# Antibody Fv mutations against a Burkholderiaceae carrier domain-containing protein

Target, carrier domain-containing protein from Burkholderiaceae: MTQHETLHADVAALVESVVLRLVRDDELLLETGLVDSVLAVEIVMGVEMQFGVRIPPTEIAEHLASVDALCAFIAANR

Starting Fv, with heavy (H:) and light (L:) chains each numbered sequentially: VH: QVQLVQSGAELKKPGSSVKVSCKASGYDFTYYVMNWVKQAPGQGLEWIGRIMPGRGTTHYNQDFKDKATLTVDKSTNTAYMELSSLRSEDTAVYYCARLEPHGKIDWGQGTLVTVSS VL: DIQMTQSPSTLSASVGDRVTITCKASENIFIVLSWYQQKPGKAPKLLIYGASTLQTGVPSRFSGSGSGTDFTLTISSLQPDDFATYYCGQSLAYGMTFGQGTKVEVK

In silico complex, binder last:
């Protein structure tokens, strides 16, 4: 697996561990209500713990829009 | 309607193994985690582990990682838990459970596994 | 692991009593807490999830409250059907843990 594929798999697994179901990489997490404010906090905390990356509170909606968006943010800020 | 139907009771000798099944219906089996829970006679609930059927990924309670093996058969919408090297303390009712965020859960009916010589 | 501590372990009550059971988490679990009822020989039955959301078909005399680490199950007027063992459980990411149970029995 490439480094990008490994990161993407790890990010997907983090999100899925919070929402407790399989999530497509492009599935809209916030807009659909799959991720509410409590689950969003769980994901943000998980990202910091697992990847050492802090999501600015004012940018949560942008970066938690999908697994793809979250992965792009983490890749750019590790 | 979510339904989780487990296999029947098992009477086993020490040192053998057992494979408990949990057939799911009423939802997309591959999309939701399946948990397994132990309840020994007269005791509370103890989480064994979970499996994500769509990815096949597992996460185990450390106390069970050398005891339990979780698998799925996606073609039959069935989750399995295998317990190895059975001992008397493995005597319990074992539940499968479908868990959703915030703790919404559907329980199987339970499977009694009795280990006696 | 997140530890769940219920109290009391046993509670004697009469029909019509207000019953309160508490559950404490060792860490912040937000509202990711469920309450279950279990009778001998039966699977646990979900009463409340998300700390305060009543499961469909559960009588309105059951209610849940709390967030963070301190949670409460209340039965406003105990009925004969409510004599059972009650469990709290957390299901925040990475696994489930359960309280030890509270047996509600006839006074």
């Amino acid at each position: 697996m490439t480094q990008h594929e490994t990161l993407h798999a790890d990010v997907a697994a983090l999100v899925e561990s919070v929402v407790l179901r399989l999530v497509r990489d492009d599935e809209l997490l916030l807009e659909t209500g799959l991720v509410d404010s409590v689950l969003a906090v769980e994901i943000v905390m998980g990202v910091e713990m697992q990847f050492g990356v802090r999501i600015p509170p004012t940018e949560i909606a942008e970066h938690l829009a999908s697994v793809d968006a979250l992965c792009a943010f983490i890749a750019a800020n590790r | 309607q979510v339904q989780l139907v487990q296999s029947g009771a098992e009477l086993k000798k020490p040192g053998s193994s057992v494979k408990v099944s949990c057939k799911a219906s009423g939802y997309d089996f591959t999309y939701y985690v399946m948990n397994w829970v132990k309840q020994a006679p007269g005791q509370g609930l103890e989480w064994i582990g979970r499996i994500m059927p769509g990815r096949g990924t597992t996460h185990y309670n450390q106390d069970f990682k050398d005891k339990a093996t979780l698998t799925v058969d996606k073609s039959t919408n069935t989750a399995y838990m295998e317990l190895s090297s059975l001992r008397s303390e493995d005597t319990a009712v074992y539940y499968c459970a479908r868990l959703e965020p915030h703790g919404k859960i559907d329980w199987g009916q339970g499977t009694l596994v009795t280990v006696s010589s | 692991d997140i530890q769940m501590t219920q109290s009391p372990s046993t509670l004697s009550a009469s029909v019509g009593d207000r019953v309160t059971i508490t559950c404490k988490a060792s860490e912040n679990i937000f509202i990711v807490l469920s309450w279950y009822q279990q009778k001998p020989g039966k699977a646990p039955k979900l009463l409340i999830y998300g700390a305060s959301t009543l499961q469909t078909g559960v009588p309105s005399r059951f209610s849940g409250s709390g967030s963070g680490t301190d949670f409460t199950l209340t039965i406003s007027s105990l009925q004969p059907d409510d004599f059972a063992t009650y469990y709290c459980g957390q299901s925040l990411a990475y696994g489930m843990t359960f309280g030890q149970g509270t047996k509600v029995e006839v006074k």

All structures and effects described here were computed, not measured, and may not reflect real binding.

## H:Y32L and H:R55S

H:Tyr32 in CDR-H1 rested against target Arg21, while H:Arg55 in CDR-H2 formed a salt bridge with target Glu16 and touched Leu22. Binding after both mutations was predicted to be far weaker than for the starting design, which remained the current lead. The candidate could not be placed reliably on the target. Losing the charge pair or the aromatic ring could have been responsible.

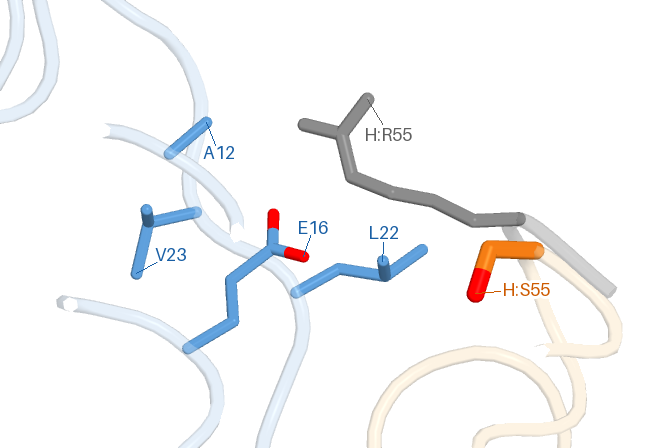
H:R55S near target Glu16 and Leu22, with the old side chain gray, the new one orange and target residues blue. Only one of the repeated predictions is pictured each time, with dashes for its possible hydrogen bonds; the description keeps to bonds found in a majority of the models.

## H:R55T and H:L99D

This candidate replaced H:Arg55, the partner of target Glu16, and H:Leu99 in CDR-H3, which lay against target Leu20. The pair was predicted to be strongly destabilizing for binding and was dropped. No dependable complex emerged. Threonine cannot form a salt bridge, and aspartate beside a leucine risks burying a charge, so either could have contributed.

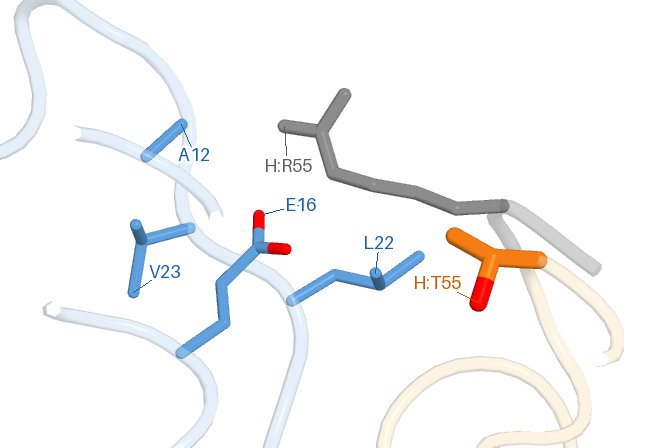
H:R55T with target Glu16, Leu22 and Val23.

## H:Y32R and H:H102L

H:Tyr32 contacted target Arg21, and H:His102 in CDR-H3 hydrogen-bonded to target Asp36 while touching Val38 and Leu39. Once both mutations were introduced, the modelled interaction weakened sharply, and the current lead stood. The binding geometry was uncertain. Possible causes were repulsion between the new arginine and Arg21, and the inability of leucine's side chain to hydrogen-bond.

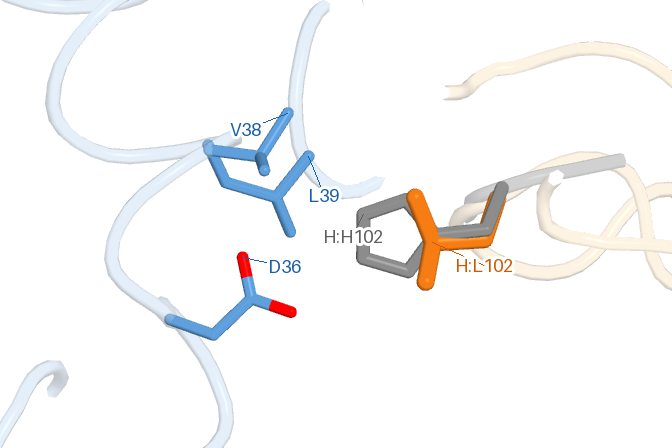
H:H102L laid onto the earlier design's pose, beside target Asp36, Val38 and Leu39.

## H:H102Y

Here H:His102, the hydrogen-bond partner of target Asp36, was changed alone. Predicted binding was about the same, and the mutation was not kept. Tyrosine preserved the bond and packed against Asp36 and Val38, though not Leu39. Elsewhere, H:Tyr31 reached target Arg21, and H:Arg55 gained a hydrogen bond to the Val23 backbone. Either polar ring therefore seemed able to serve Asp36.

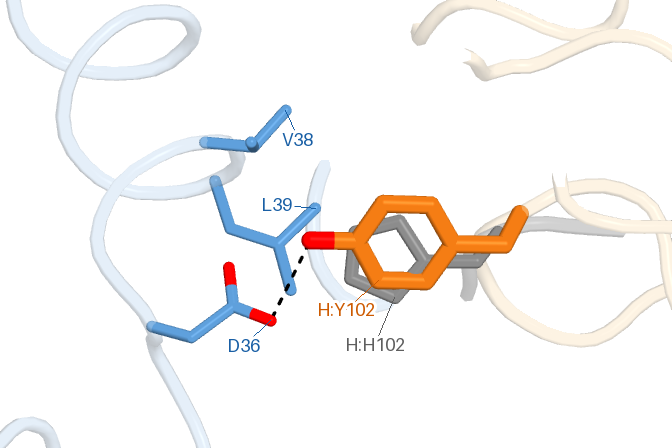
H:H102Y with target Asp36, Val38 and Leu39.

## H:R55T and L:S91R

Replacement of H:Arg55, which paired with target Glu16, was combined with a mutation of L:Ser91, a CDR-L3 residue without steady target contact. This variant was computed to be destabilizing for binding and was set aside. Its position on the target was unresolved. An arginine added on the light chain apparently did not make up for the one removed.

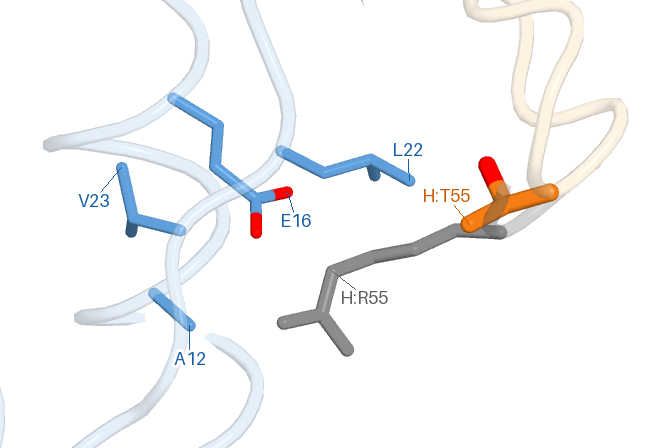
H:R55T with target Ala12, Glu16 and Leu22.

## H:T30Q

H:Thr30 in CDR-H1 only grazed target Leu22. With glutamine in its place, the predicted interaction persisted largely unaltered, as did the current lead. Glutamine also grazed Leu22, suggesting a peripheral position, although L:Phe30 lost its contact with target Val38.

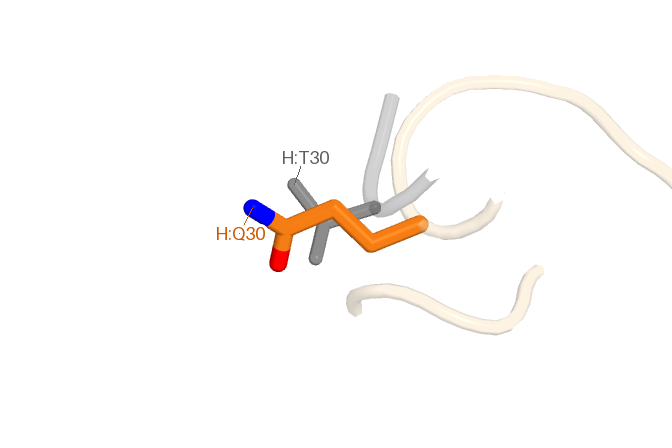
H:T30Q, with no target residue close enough to be drawn.

## H:R55D

This candidate changed only H:Arg55, which contacted target Glu16 and Leu22. Binding after H:R55D was predicted to be far weaker, and arginine was retained. No trustworthy arrangement was found. Aspartate probably turned attraction to Glu16 into repulsion, and its short side chain was less suited to covering Leu22.

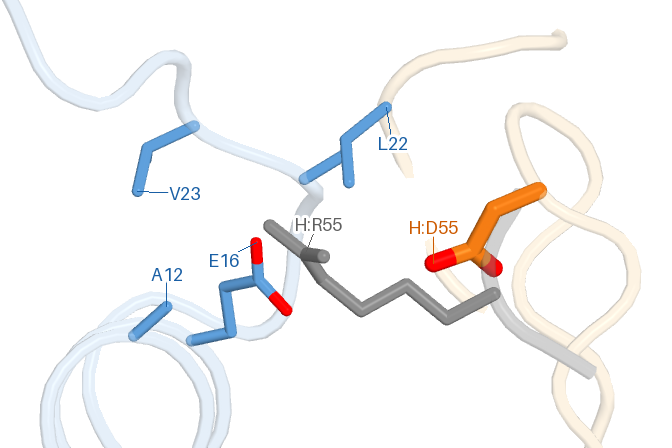
H:R55D with target Glu16, Leu22 and Val23.

## H:M52I and L:V32T

H:Met52 in CDR-H2 packed against target Arg21 and Leu22, while L:Val32 in CDR-L1 brushed target Val38 and Glu42. The pair was predicted to be roughly neutral for binding and was not adopted. Isoleucine kept Leu22 but exchanged Arg21 for Glu16, perhaps an even trade. Threonine, similar in shape to valine, made the same marginal contacts.

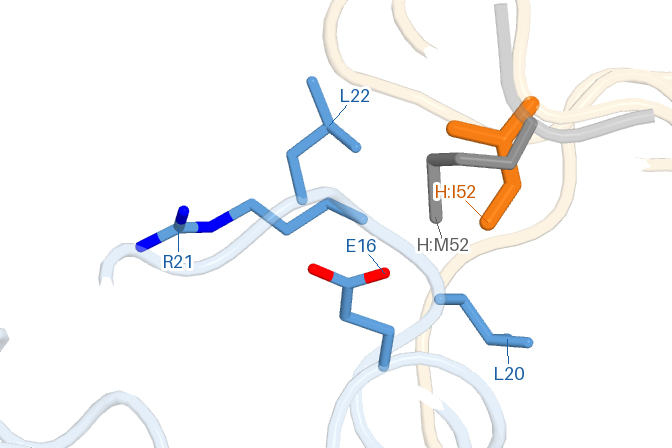
H:M52I with target Glu16, Leu20, Arg21 and Leu22.

## H:Y31D and L:S91V

H:Tyr31 in CDR-H1 lay against target Leu22, and their backbones shared a hydrogen bond; L:Ser91 had no consistent partner. Once both were mutated, the computed interaction weakened greatly, leaving the current lead in place. The candidate lacked a well-defined binding mode. Aspartate would cover Leu22 poorly, but valine might also have disturbed CDR-L3.

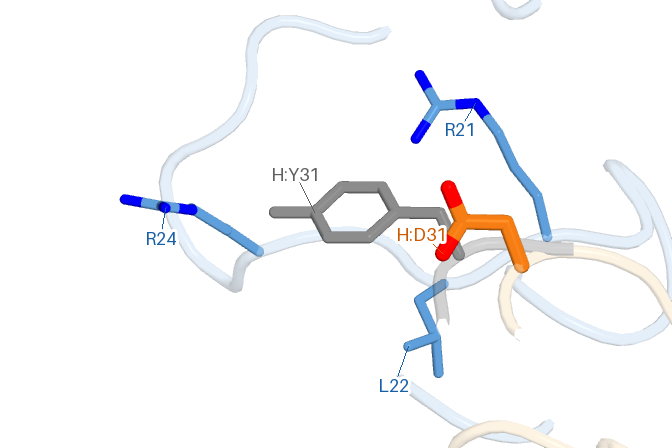
H:Y31D with target Arg21, Leu22 and Arg24.

## H:R55F

Phenylalanine replaced H:Arg55, whose side chain touched target Leu22 and paired with Glu16. Binding was predicted to be much weaker, and the mutation was discarded. The complex could not be modelled with confidence. A large nonpolar ring thus appeared no substitute for arginine, whose long, positively charged side chain was missing from every variant at this position.

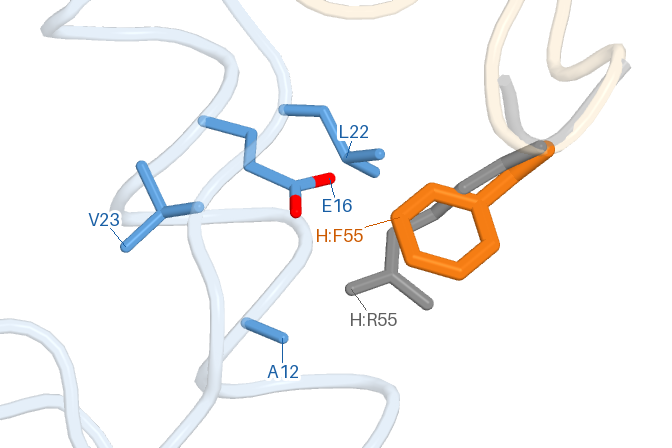
H:R55F laid onto the earlier design's pose, near target Glu16 and Leu22.

## H:M52L and L:F30I

H:Met52 contacted target Arg21 and Leu22, and L:Phe30 in CDR-L1 contacted target Val38 and Val41. The pair was predicted to be stabilizing for binding, and this candidate became the current lead. H:Leu52 kept both contacts and added Glu16, whereas L:Ile30 retained only Val38 and H:His102 lost Leu39. Leucine may have fitted better than methionine or isoleucine by spanning Glu16, Arg21 and Leu22 together, but neither mutation was tested alone.

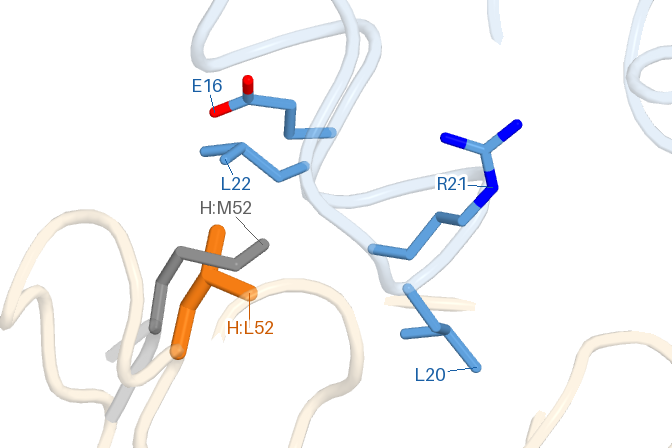
H:M52L with target Glu16, Leu20, Arg21 and Leu22.

## H:H102L and L:Y94P

In the current lead, H:His102 hydrogen-bonded to target Asp36 and touched Val38, while L:Tyr94 in CDR-L3 skimmed target Leu14 and Ser17. Once both mutations were introduced, the modelled interaction weakened sharply, and neither was kept. Leucine still touched Val38 but lost the bond, and proline made no steady contact. The missing bond was a plausible cause, since tyrosine at H:102 had preserved it and been tolerated, though proline could also have reshaped CDR-L3.

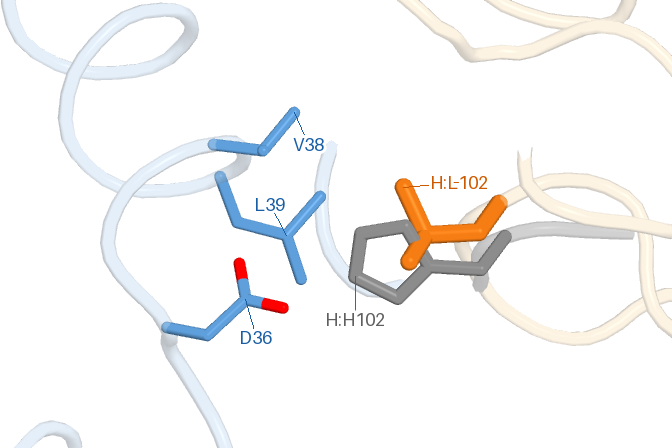
H:H102L with target Asp36, Val38 and Leu39.

## L:A93R

L:Ala93 in CDR-L3 made no lasting contact with the target. Binding after L:A93R was predicted to be stronger, and the candidate became the current lead. Arginine formed a salt bridge with Glu42 on a target helix. As the only mutation, it accounted for the gain, probably by reaching a carboxylate that alanine could not engage.

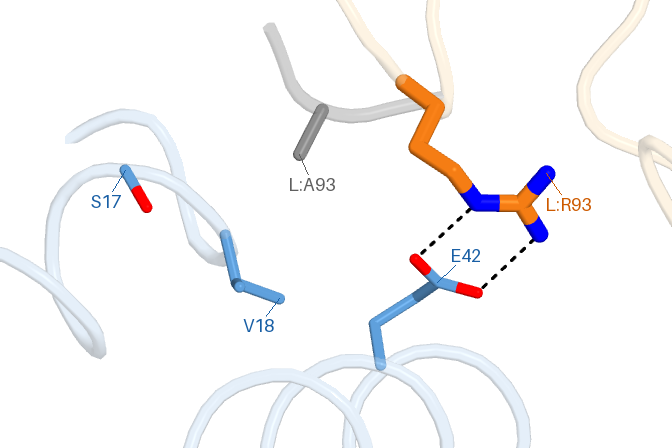
L:A93R with target Ser17, Val18 and Glu42.

## H:Y31F and L:L92A

H:Tyr31 now touched target Arg21 as well as Leu22, and L:Leu92 in CDR-L3 packed against target Glu42. This variant was computed to be destabilizing for binding and was not carried forward. Phenylalanine kept both contacts and the backbone hydrogen bond to Leu22, but alanine scarcely reached Glu42. H:Pro101 lost target Leu20, while H:Arg55, H:His102 and L:Ile30 gained packing against target Glu16, Leu39 and Val41, respectively. Reduced packing at Glu42 or Leu20 may have outweighed those gains, although an effect of the missing tyrosine hydroxyl was not excluded.

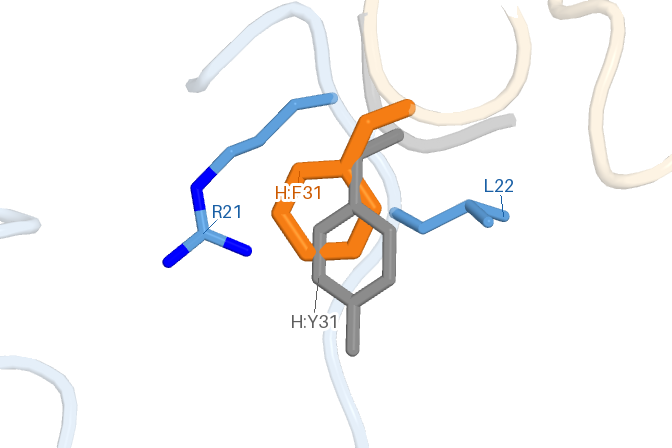
H:Y31F with target Arg21 and Leu22.

## H:T30S

H:Thr30 lay at the fringe of target Leu22. Once serine was introduced, the predicted interaction was essentially unaltered, and the current lead was retained. Serine, like glutamine, made only glancing contact, consistent with a position that contributed little.

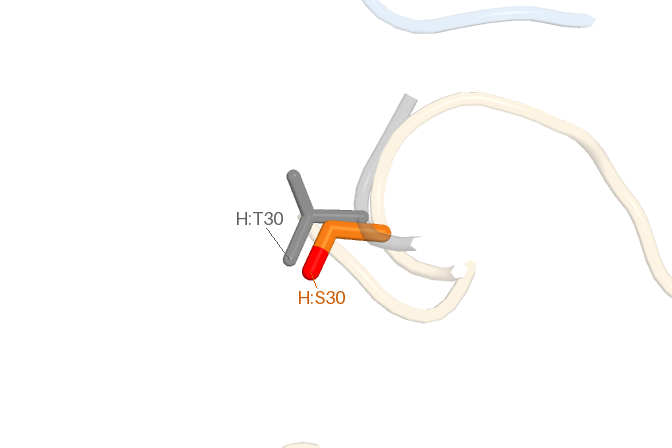
H:T30S, with no target residue near enough to be shown.

## Final design

The best design carried H:M52L, L:F30I and L:A93R. It was predicted to bind far better than the starting Fv, with moderate confidence in the modelled interface.

Final sequence: VH: QVQLVQSGAELKKPGSSVKVSCKASGYDFTYYVMNWVKQAPGQGLEWIGRILPGRGTTHYNQDFKDKATLTVDKSTNTAYMELSSLRSEDTAVYYCARLEPHGKIDWGQGTLVTVSS VL: DIQMTQSPSTLSASVGDRVTITCKASENIIIVLSWYQQKPGKAPKLLIYGASTLQTGVPSRFSGSGSGTDFTLTISSLQPDDFATYYCGQSLRYGMTFGQGTKVEVK

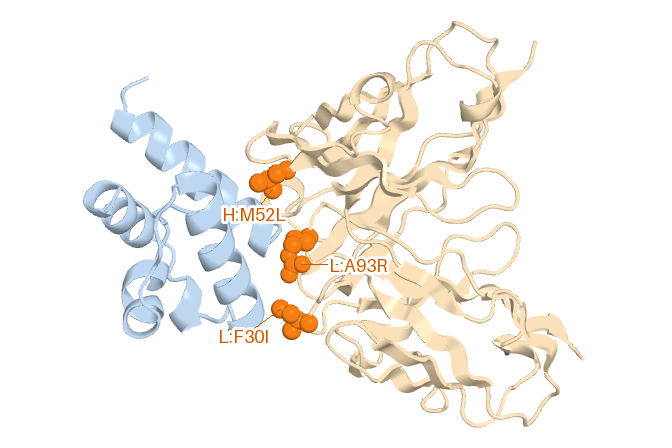
The final complex, with the target pale blue, the binder pale orange and side chains that differ from the start as orange spheres.

## What the predictions favored

The heavy chain held the target loop from Leu20 to Leu22 through backbone hydrogen bonds from H:Tyr31 and H:Val33, with packing from these residues, H:Tyr32, H:Leu52, H:Leu99 and H:Pro101. The predictions favored aromatic and nonpolar side chains here. Around the target's acidic residues, they favored arginine at H:55 for Glu16, arginine at L:93 for Glu42, and a hydrogen-bonding ring, histidine or tyrosine, at H:102 for Asp36. L:Ile30 covered target Val38 and L:Leu92 supported Glu42, while H:30 tolerated both polar replacements.

The clearest change to avoid was replacing H:Arg55. Charged residues at H:31, H:32 or H:99, leucine at H:32 or H:102, alanine at L:92, proline at L:94 and larger residues at L:91 also appeared in candidates with weaker predicted binding, but only alongside another mutation, so their individual costs remained uncertain.